# Mutating a helical minibinder against 3-methylmercaptopropionyl-CoA ligase

The starting design is a 76-residue minibinder that lays two helices against 3-methylmercaptopropionyl-CoA ligase, or what may be one domain of it. All structures and binding outcomes here are computed, not measured.

Target sequence: MINASGFKVWPREVEECLYEHPAVREAAVVGAPDPYRGETVLAYVSCKPGAQVDEAALTAHCRAALAVYKCPRHIHIVDELPKTATGKIQRHALRNALRTGPNT

Starting binder: SLPALARRLDPLLERAVAEAFRRKAGRGNAPAFYRAQNALFLIHEAFIGRMERGEVRDEEAYERDFARELRRVVLQ

Folding the sequences together gives this model.
């Protein structure tokens, strides 16, 4: 559960909404620390091969299906979500992906 | 500091959402509550956005303005 300034957001509800979009292969929703909100809702999405979608289209999809406070503040489209050896999405790695800088 | 001001806004928002619930959903009008909840969220986002852009001059007045905007929605 994500707590954005007292608004309770359940990652699974947002993930299910994202999975309904035909271009979405994988979706993971996490709370990230935010100095003004406590947490903010972030989504990470990978796309099906050959699919074309941008953040604006996915945001519009969420806004049409969810109350506004549940919608991700940002949707990051990535090639591959980080996974464990057993194929489980590593949500803690996604929360840490906001730390910027080149990795060598 | 602006993050400290933002934390002072949080209990105001929480109380406004609770009061909107009592006045609307608690009296059998869930659609009105959901509209109020969305409006309260958007007011908060607008105020946070101004803080992020450094547009706050008087923190005490800003807090009072925020409370006034929330009350307007609750009482609609």
């Amino acid at each position: 559960m994500i707590n954005a300034s007292g608004f309770k957001v359940w990652p699974r509800e947002v993930e299910e909404c994202l999975y309904e979009h035909p271009a979405v292969r994988e979706a993971a929703v996490v709370g990230a620390p935010d100095p003004y909100r406590g947490e903010t809702v972030l989504a990470y999405v990978s796309c099906k091969p050959g699919a074309q979608v941008d953040e604006a289209a996915l945001t519009a999809h969420c806004r049409a299906a969810l109350a506004v406070y549940k919608c991700p503040r940002h949707i990051h489209i990535v090639d591959e979500l980080p996974k464990t050896a057993t194929g489980k999405i590593q949500r803690h790695a996604l929360r840490n992906a906001l730390r910027t800088g080149p990795n060598t | 500091s602006l993050p400290a001001l933002a934390r002072r806004l949080d209990p105001l928002l929480e109380r406004a959402v609770a009061e909107a619930f009592r006045r609307k959903a608690g009296r059998g009008n869930a659609p009105a509550f959901y509209r109020a909840q969305n409006a309260l969220f958007l007011i908060h986002e607008a105020f946070i956005g101004r803080m992020e852009r450094g547009e706050v001059r008087d923190e005490e007045a800003y807090e009072r303005d925020f409370a006034r905007e929330l009350r307007r929605v609750v009482l609609q």

From the binder's first helix, Pro3 and Ala6 rest on target Tyr36, while Leu13 and Val17 cover target Phe7. On its second helix, Gln37, Asn38 and Phe41 meet a patch formed by target Phe7, Val68 and Tyr69. Further along, binder Glu45, Ile48, Met51 and Glu52 face target Tyr36, Arg37 and Arg73.

Every mutation is in the binder, and each mutant is built on and compared with the baseline, the best design so far.

## 1. L42A

Leu42, on the second helix, only grazes target Val68. The predicted effect of L42A on binding is strongly unfavorable. The mutant has no reliable docked position. So slight a contact hardly explains this, though leucine's bulk may also support the binder's own packing.

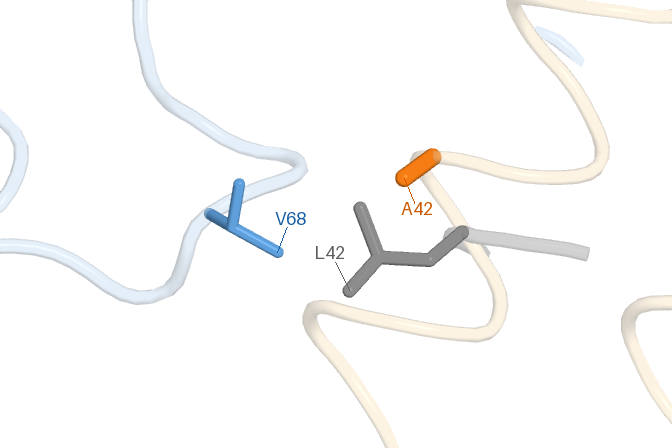
L42A beside target Val68, with the old side chain gray, the new one orange and target residues blue. In every panel, a dashed line is a polar contact in that particular model; the text follows the consensus of the predictions, so the two can differ.

## 2. D10N/P11A/F41H

Asp10 brushes target Ser5, Pro11 makes no lasting target contact, and Phe41 sits against target Phe7, Val68 and Tyr69. Following D10N/P11A/F41H, predicted binding is enhanced, and this becomes the baseline.

Asn10 packs on target Ser5 and hydrogen-bonds to the Tyr36 backbone, plausibly through an amide donor that aspartate lacks. His41 keeps the same three partners, and Ala11 stays out of contact. Binder Asn38 gains a hydrogen bond to the target Val68 backbone, Glu14 replaces Gln37 against target Phe7, and Leu2 replaces Pro3 against target Tyr36. This mutant alone cannot apportion the credit.

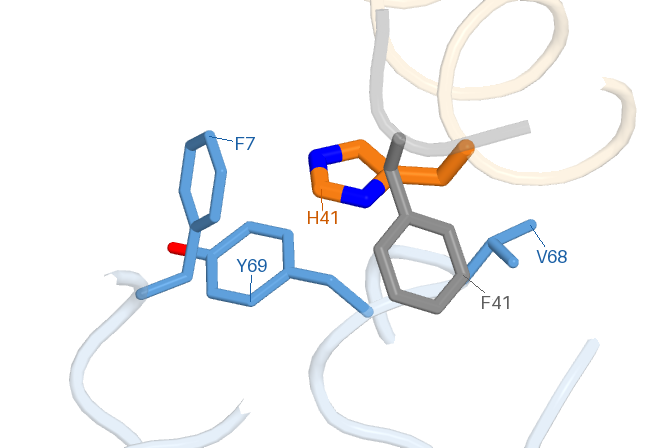
F41H among target Phe7, Val68 and Tyr69.

## 3. E14K

Glu14, on the first helix, lies against target Phe7. Introducing E14K raises the predicted affinity, so the lysine is carried forward. Lys14 hydrogen-bonds to the backbone of target Gly6. The likely advantage is that its amino group can donate to a backbone carbonyl, which a carboxylate cannot.

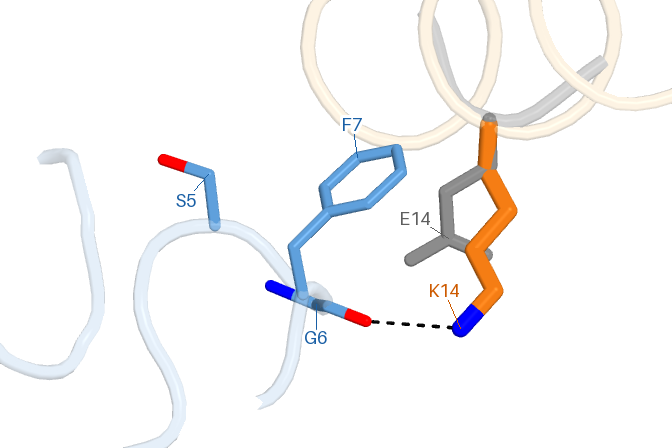
E14K near target Ser5, Gly6 and Phe7.

## 4. M51I

Met51, on the second helix, rests on target Tyr36. Against the baseline, the computed outcome for M51I is a loss. Ile51 still reaches the ring, but binder Leu2 and Ile48 leave it as Pro3 returns. A stiff, branched side chain may accommodate this shared tyrosine less well than methionine.

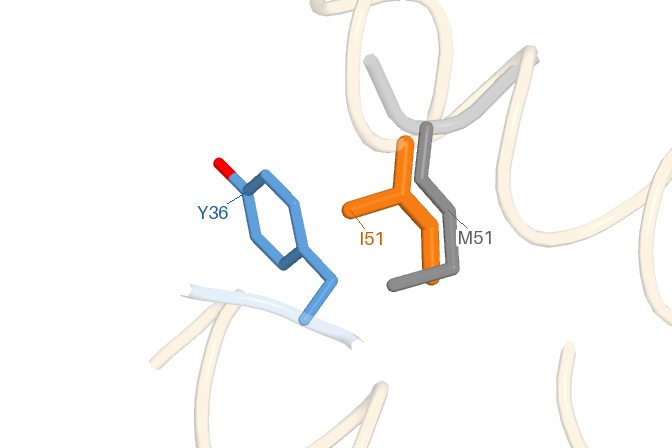
M51I against target Tyr36.

## 5. K14V/H41M/E52W

Lys14 bonds to the target Gly6 backbone, and His41 occupies the hydrophobic patch. Glu52 packs on target Tyr36 and pairs with Arg37 and Arg73, despite the like charge of nearby Asp34. With K14V/H41M/E52W, the predicted verdict is severe impairment. No convincing complex emerges. Losing a hydrogen bond, a ring and the salt bridges could each contribute.

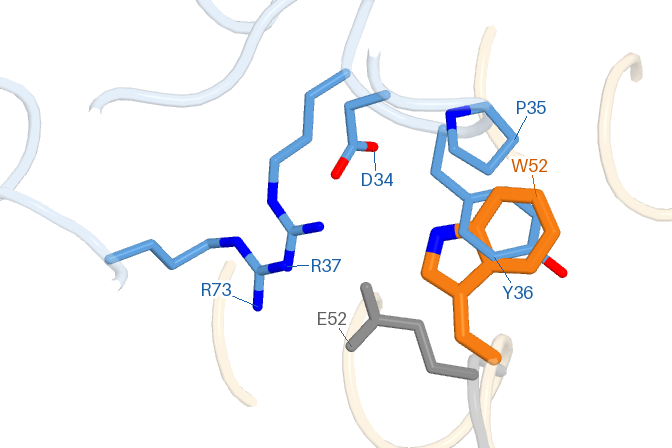
E52W laid onto the earlier design's pose, near target Asp34, Tyr36, Arg37 and Arg73.

## 6. A6L

Ala6 sets its methyl group against target Tyr36. The modelled effect of A6L is highly unfavorable. Leu6 keeps that contact and binder Lys14 settles against target Gly6, but Leu2 leaves the tyrosine, and Asn10 loses both its Ser5 contact and its backbone hydrogen bond. The extra bulk probably props the first helix away from the target.

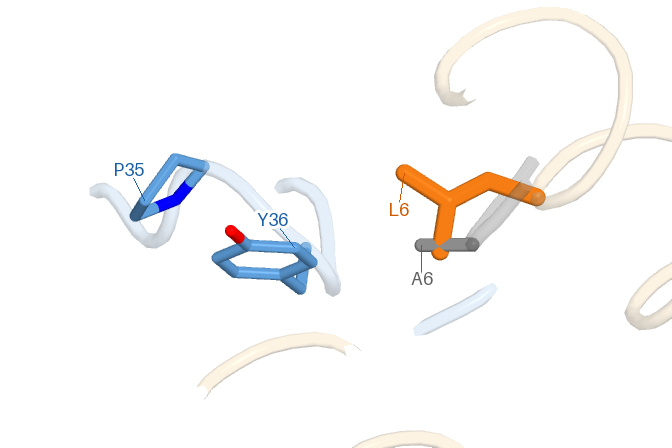
A6L beside target Pro35 and Tyr36.

## 7. Q37R

Binder Gln37 packs on target Tyr69. Following Q37R, binding is predicted to improve, and the mutant becomes the baseline. The new arginine has the same partner, so the contacts offer no clear explanation. A long, flexible, positively charged side chain may simply lie better along the aromatic ring.

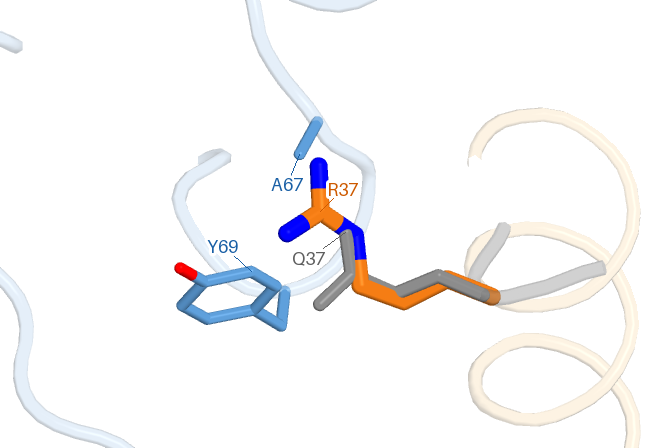
Q37R near target Ala67 and Tyr69.

## 8. L42F

In the present baseline, Leu42 packs properly on target Val68. Introducing L42F sharply lowers the predicted affinity. Phe42 retains Val68 and also reaches target Arg63, so touching more of the target is no guarantee of a gain. Taken with the alanine mutant, this suggests a site suited to leucine's size and shape.

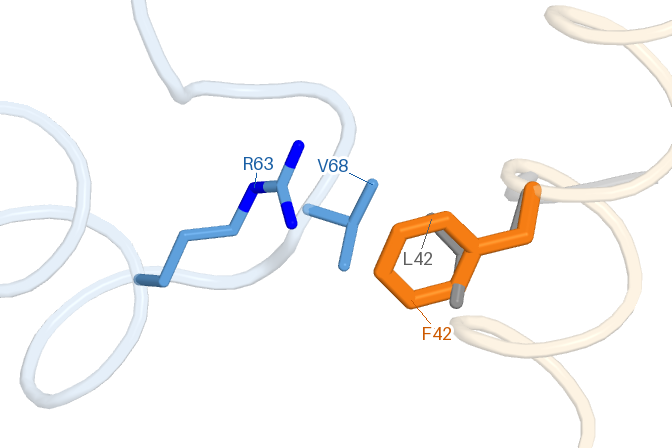
L42F beside target Arg63 and Val68.

## 9. L13I

Leu13 helps cover target Phe7. The computed outcome for L13I is a large loss. Ile13 stays on the ring, and binder Asn10 gains a hydrogen bond to target Ser5. However, binder Lys14 and Asn38 both lose their bonds to the target backbone, and Leu2 slips off Tyr36. Moving the branch closer to the main chain probably changes how both helices sit.

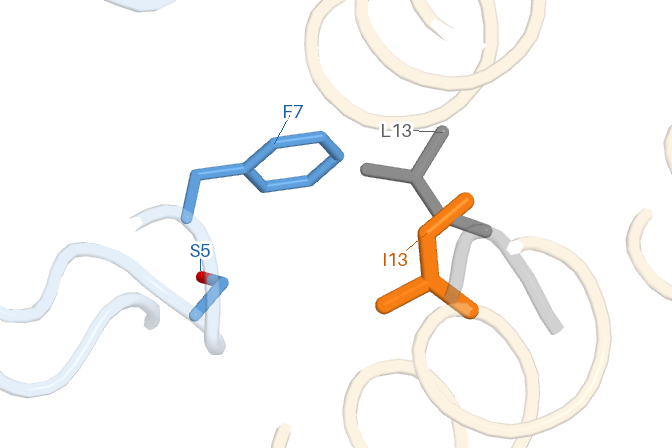
L13I near target Ser5 and Phe7.

## 10. A6L/N10Y/R37P

Ala6 touches target Tyr36, Asn10 touches Ser5 and bonds to the Tyr36 backbone, and binder Arg37 lies on target Tyr69. With A6L/N10Y/R37P, the predicted verdict is marked impairment.

Leu6 and Pro37 keep their partners, while Tyr10 packs on target Ser5 and Arg37 without the backbone bond. Binder Leu13 and Asn38 pick up target Ser5 and Ala67, respectively, but the Lys14 hydrogen bond and the Leu2 and Leu42 contacts disappear. A6L is already costly alone, and proline may also strain the second helix.

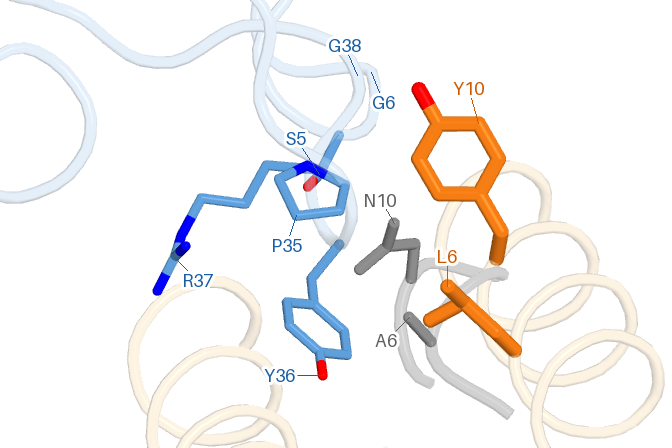
N10Y and A6L near target Ser5, Gly6, Pro35, Tyr36 and Arg37.

## 11. L42Y

Leu42 again starts against target Val68. The predicted effect of L42Y is strongly unfavorable. Like phenylalanine, Tyr42 contacts target Arg63 and Val68. The hydroxyl brings no rescue, consistent with an aromatic ring being a poor fit here.

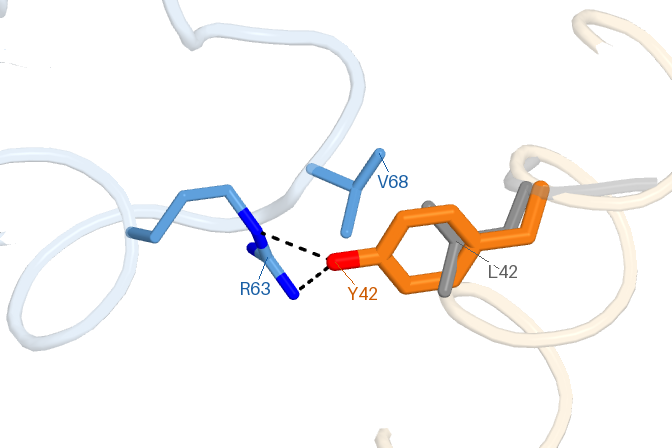
L42Y beside target Arg63 and Val68.

## 12. P3A

Pro3, near the binder's amino terminus, now only skims target Pro35 and Tyr36. Following P3A, predicted binding is essentially unaltered, and the baseline stands. Ala3 just brushes Tyr36, suggesting that the proline ring contributes little.

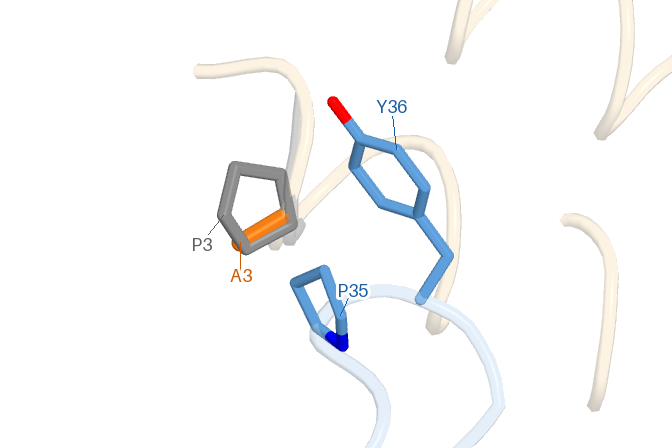
P3A near target Pro35 and Tyr36.

## 13. P3V

The same Pro3, in light contact with target Pro35 and Tyr36, becomes valine. Introducing P3V keeps the predicted affinity about where it is, and proline stays. Val3 grazes both residues, as expected for a tolerant position at the rim.

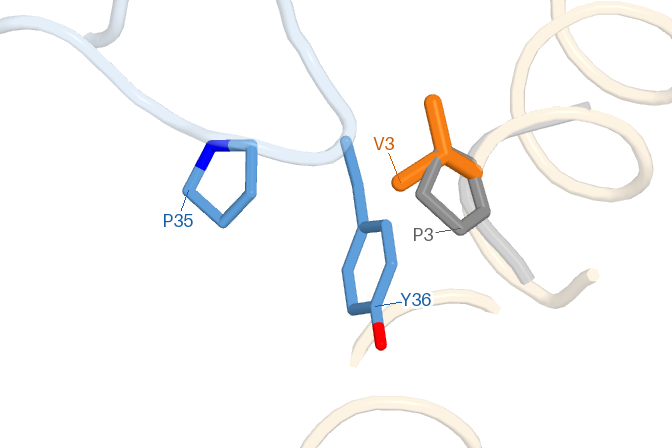
P3V near target Pro35 and Tyr36.

## 14. K14E/E45D/M51L

Lys14 bonds to target Gly6 and now also packs on Phe7. Glu45 bridges target Arg37 and Arg73, and Met51 rests on Tyr36. The computed outcome for K14E/E45D/M51L is a heavy loss, with no dependable binding pose. K14E undoes an earlier gain, and the shorter aspartate may struggle to reach both arginines, but the individual effects are unresolved.

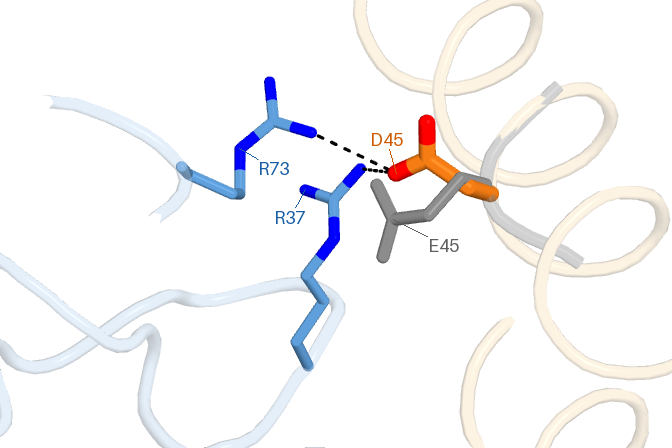
E45D facing target Arg37 and Arg73.

## 15. H41F

His41 sits against target Phe7, Val68 and Tyr69, and H41F restores the starting residue. The predicted verdict is substantial impairment. Phe41 touches the same three residues, so the contacts do not account for the difference. This mutant does isolate a preference for histidine in the current baseline, perhaps because a smaller, polar ring fits better.

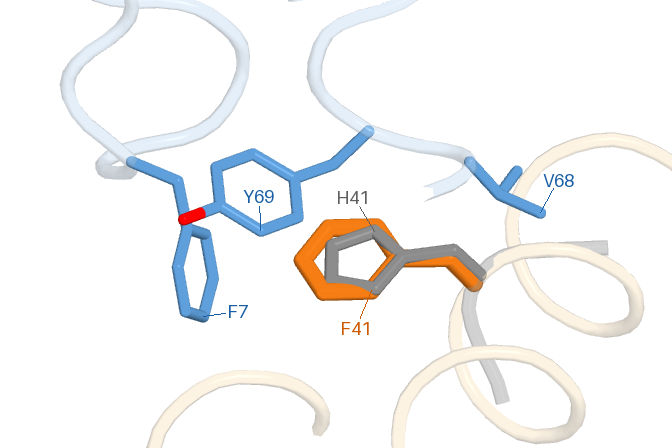
H41F among target Phe7, Val68 and Tyr69.

## 16. A6E

Ala6 lies against target Tyr36. The modelled effect of A6E is very unfavorable, and the binder cannot be placed with any certainty. As with leucine, size is a likely problem, perhaps compounded by bringing a negative charge toward target Asp34.

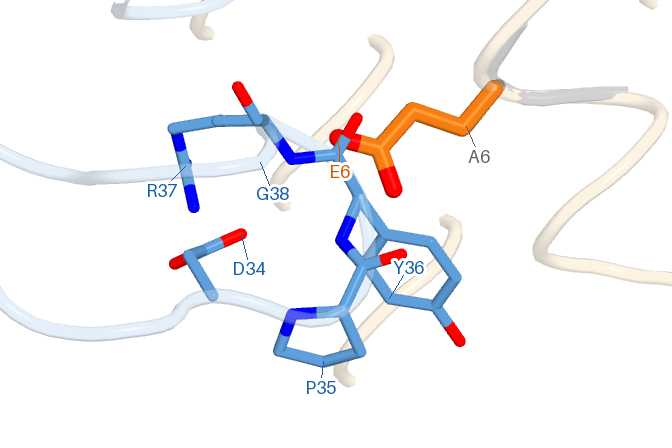
A6E laid onto the earlier design's pose, beside the target stretch from Asp34 to Gly38.

## 17. N38L

Asn38 packs on target Val68 and hydrogen-bonds to its backbone. Following N38L, predicted binding is greatly reduced. Leu38 preserves the packing but cannot make the bond, and binder Leu2 and Leu42 lose their target contacts. The amide probably helps hold the second helix in register.

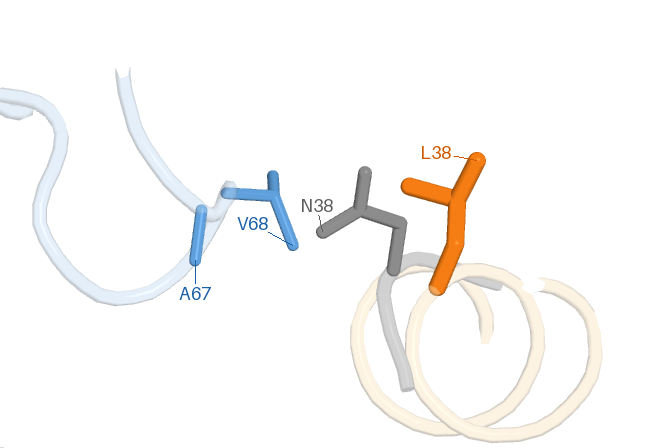
N38L near target Ala67 and Val68.

## 18. R37H

Binder Arg37 lies along target Tyr69. Introducing R37H lowers the predicted affinity considerably. His37 still touches Tyr69, leaving the cause uncertain. Like glutamine, mostly neutral histidine lacks arginine's reach and steady positive charge, either of which could matter.

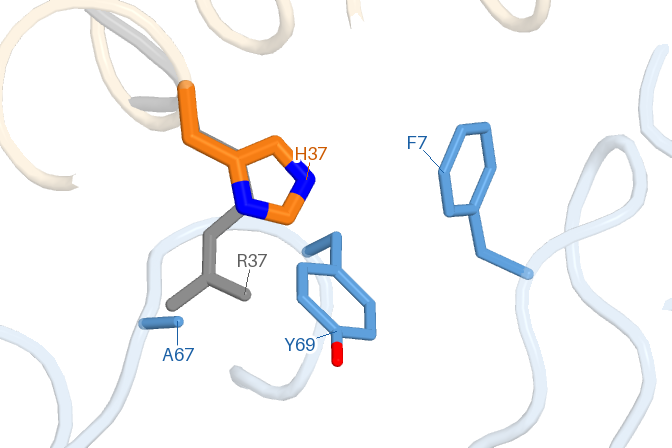
R37H near target Phe7, Ala67 and Tyr69.

## 19. A6S/N10M/N38Q

Ala6 touches target Tyr36, while Asn10 and Asn38 bond to the backbone of target Tyr36 and Val68, respectively. The computed outcome for A6S/N10M/N38Q is a major loss, with no credible docking. Methionine cannot donate asparagine's hydrogen bond, glutamine may overshoot, and serine makes a nonpolar contact polar. No one mutation can be singled out.

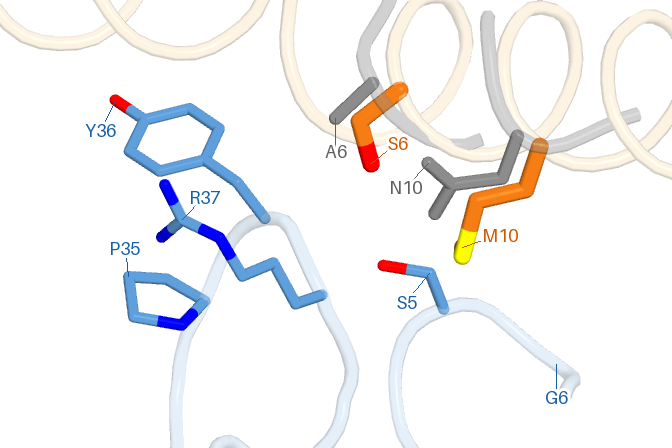
N10M and A6S near target Ser5, Gly6, Pro35, Tyr36 and Arg37.

## The final design

The best design is mutant 7, carrying D10N/P11A/E14K/Q37R/F41H. It is predicted to bind far better than the start, with a confidently modelled interface.

Final binder: SLPALARRLNALLKRAVAEAFRRKAGRGNAPAFYRARNALHLIHEAFIGRMERGEVRDEEAYERDFARELRRVVLQ

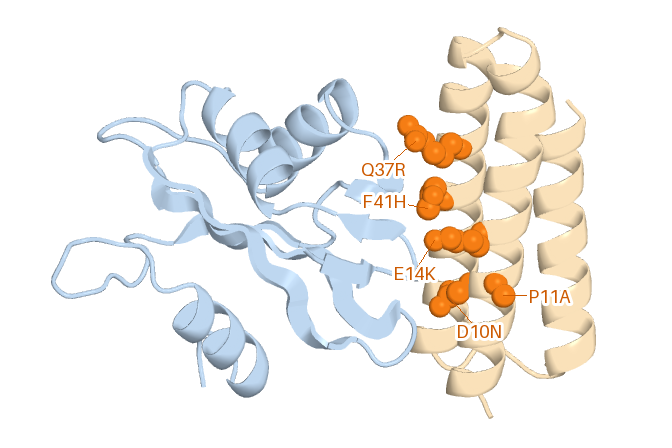
The whole final complex, with the target pale blue, the binder pale orange and side chains that differ from the start as orange spheres.

## What this target wants

The predictions favor close-fitting side chains around the target's hydrophobic patch: binder Leu13 and Val17 on Phe7, Leu42 on Val68, Arg37 on Tyr69, and His41 against all three. They also favor hydrogen bonds to the target backbone, from binder Asn10 to Tyr36, Lys14 to Gly6 and Asn38 to Val68.

Target Tyr36 is best served in these models by a small Ala6 and a flexible Met51, alongside binder Leu2, Ile48 and Glu52. Binder Glu45 and Glu52 complement target Arg37 and Arg73, although neither glutamate is tested alone. Binder position 3 tolerates proline, alanine or valine.

In the binder, the predictions argue against larger side chains at 6, isoleucine at 13 or 51, histidine at 37, leucine at 38, phenylalanine at 41, and alanine or an aromatic ring at 42. Shape and well-placed polar groups appear to count for more than added hydrophobic bulk.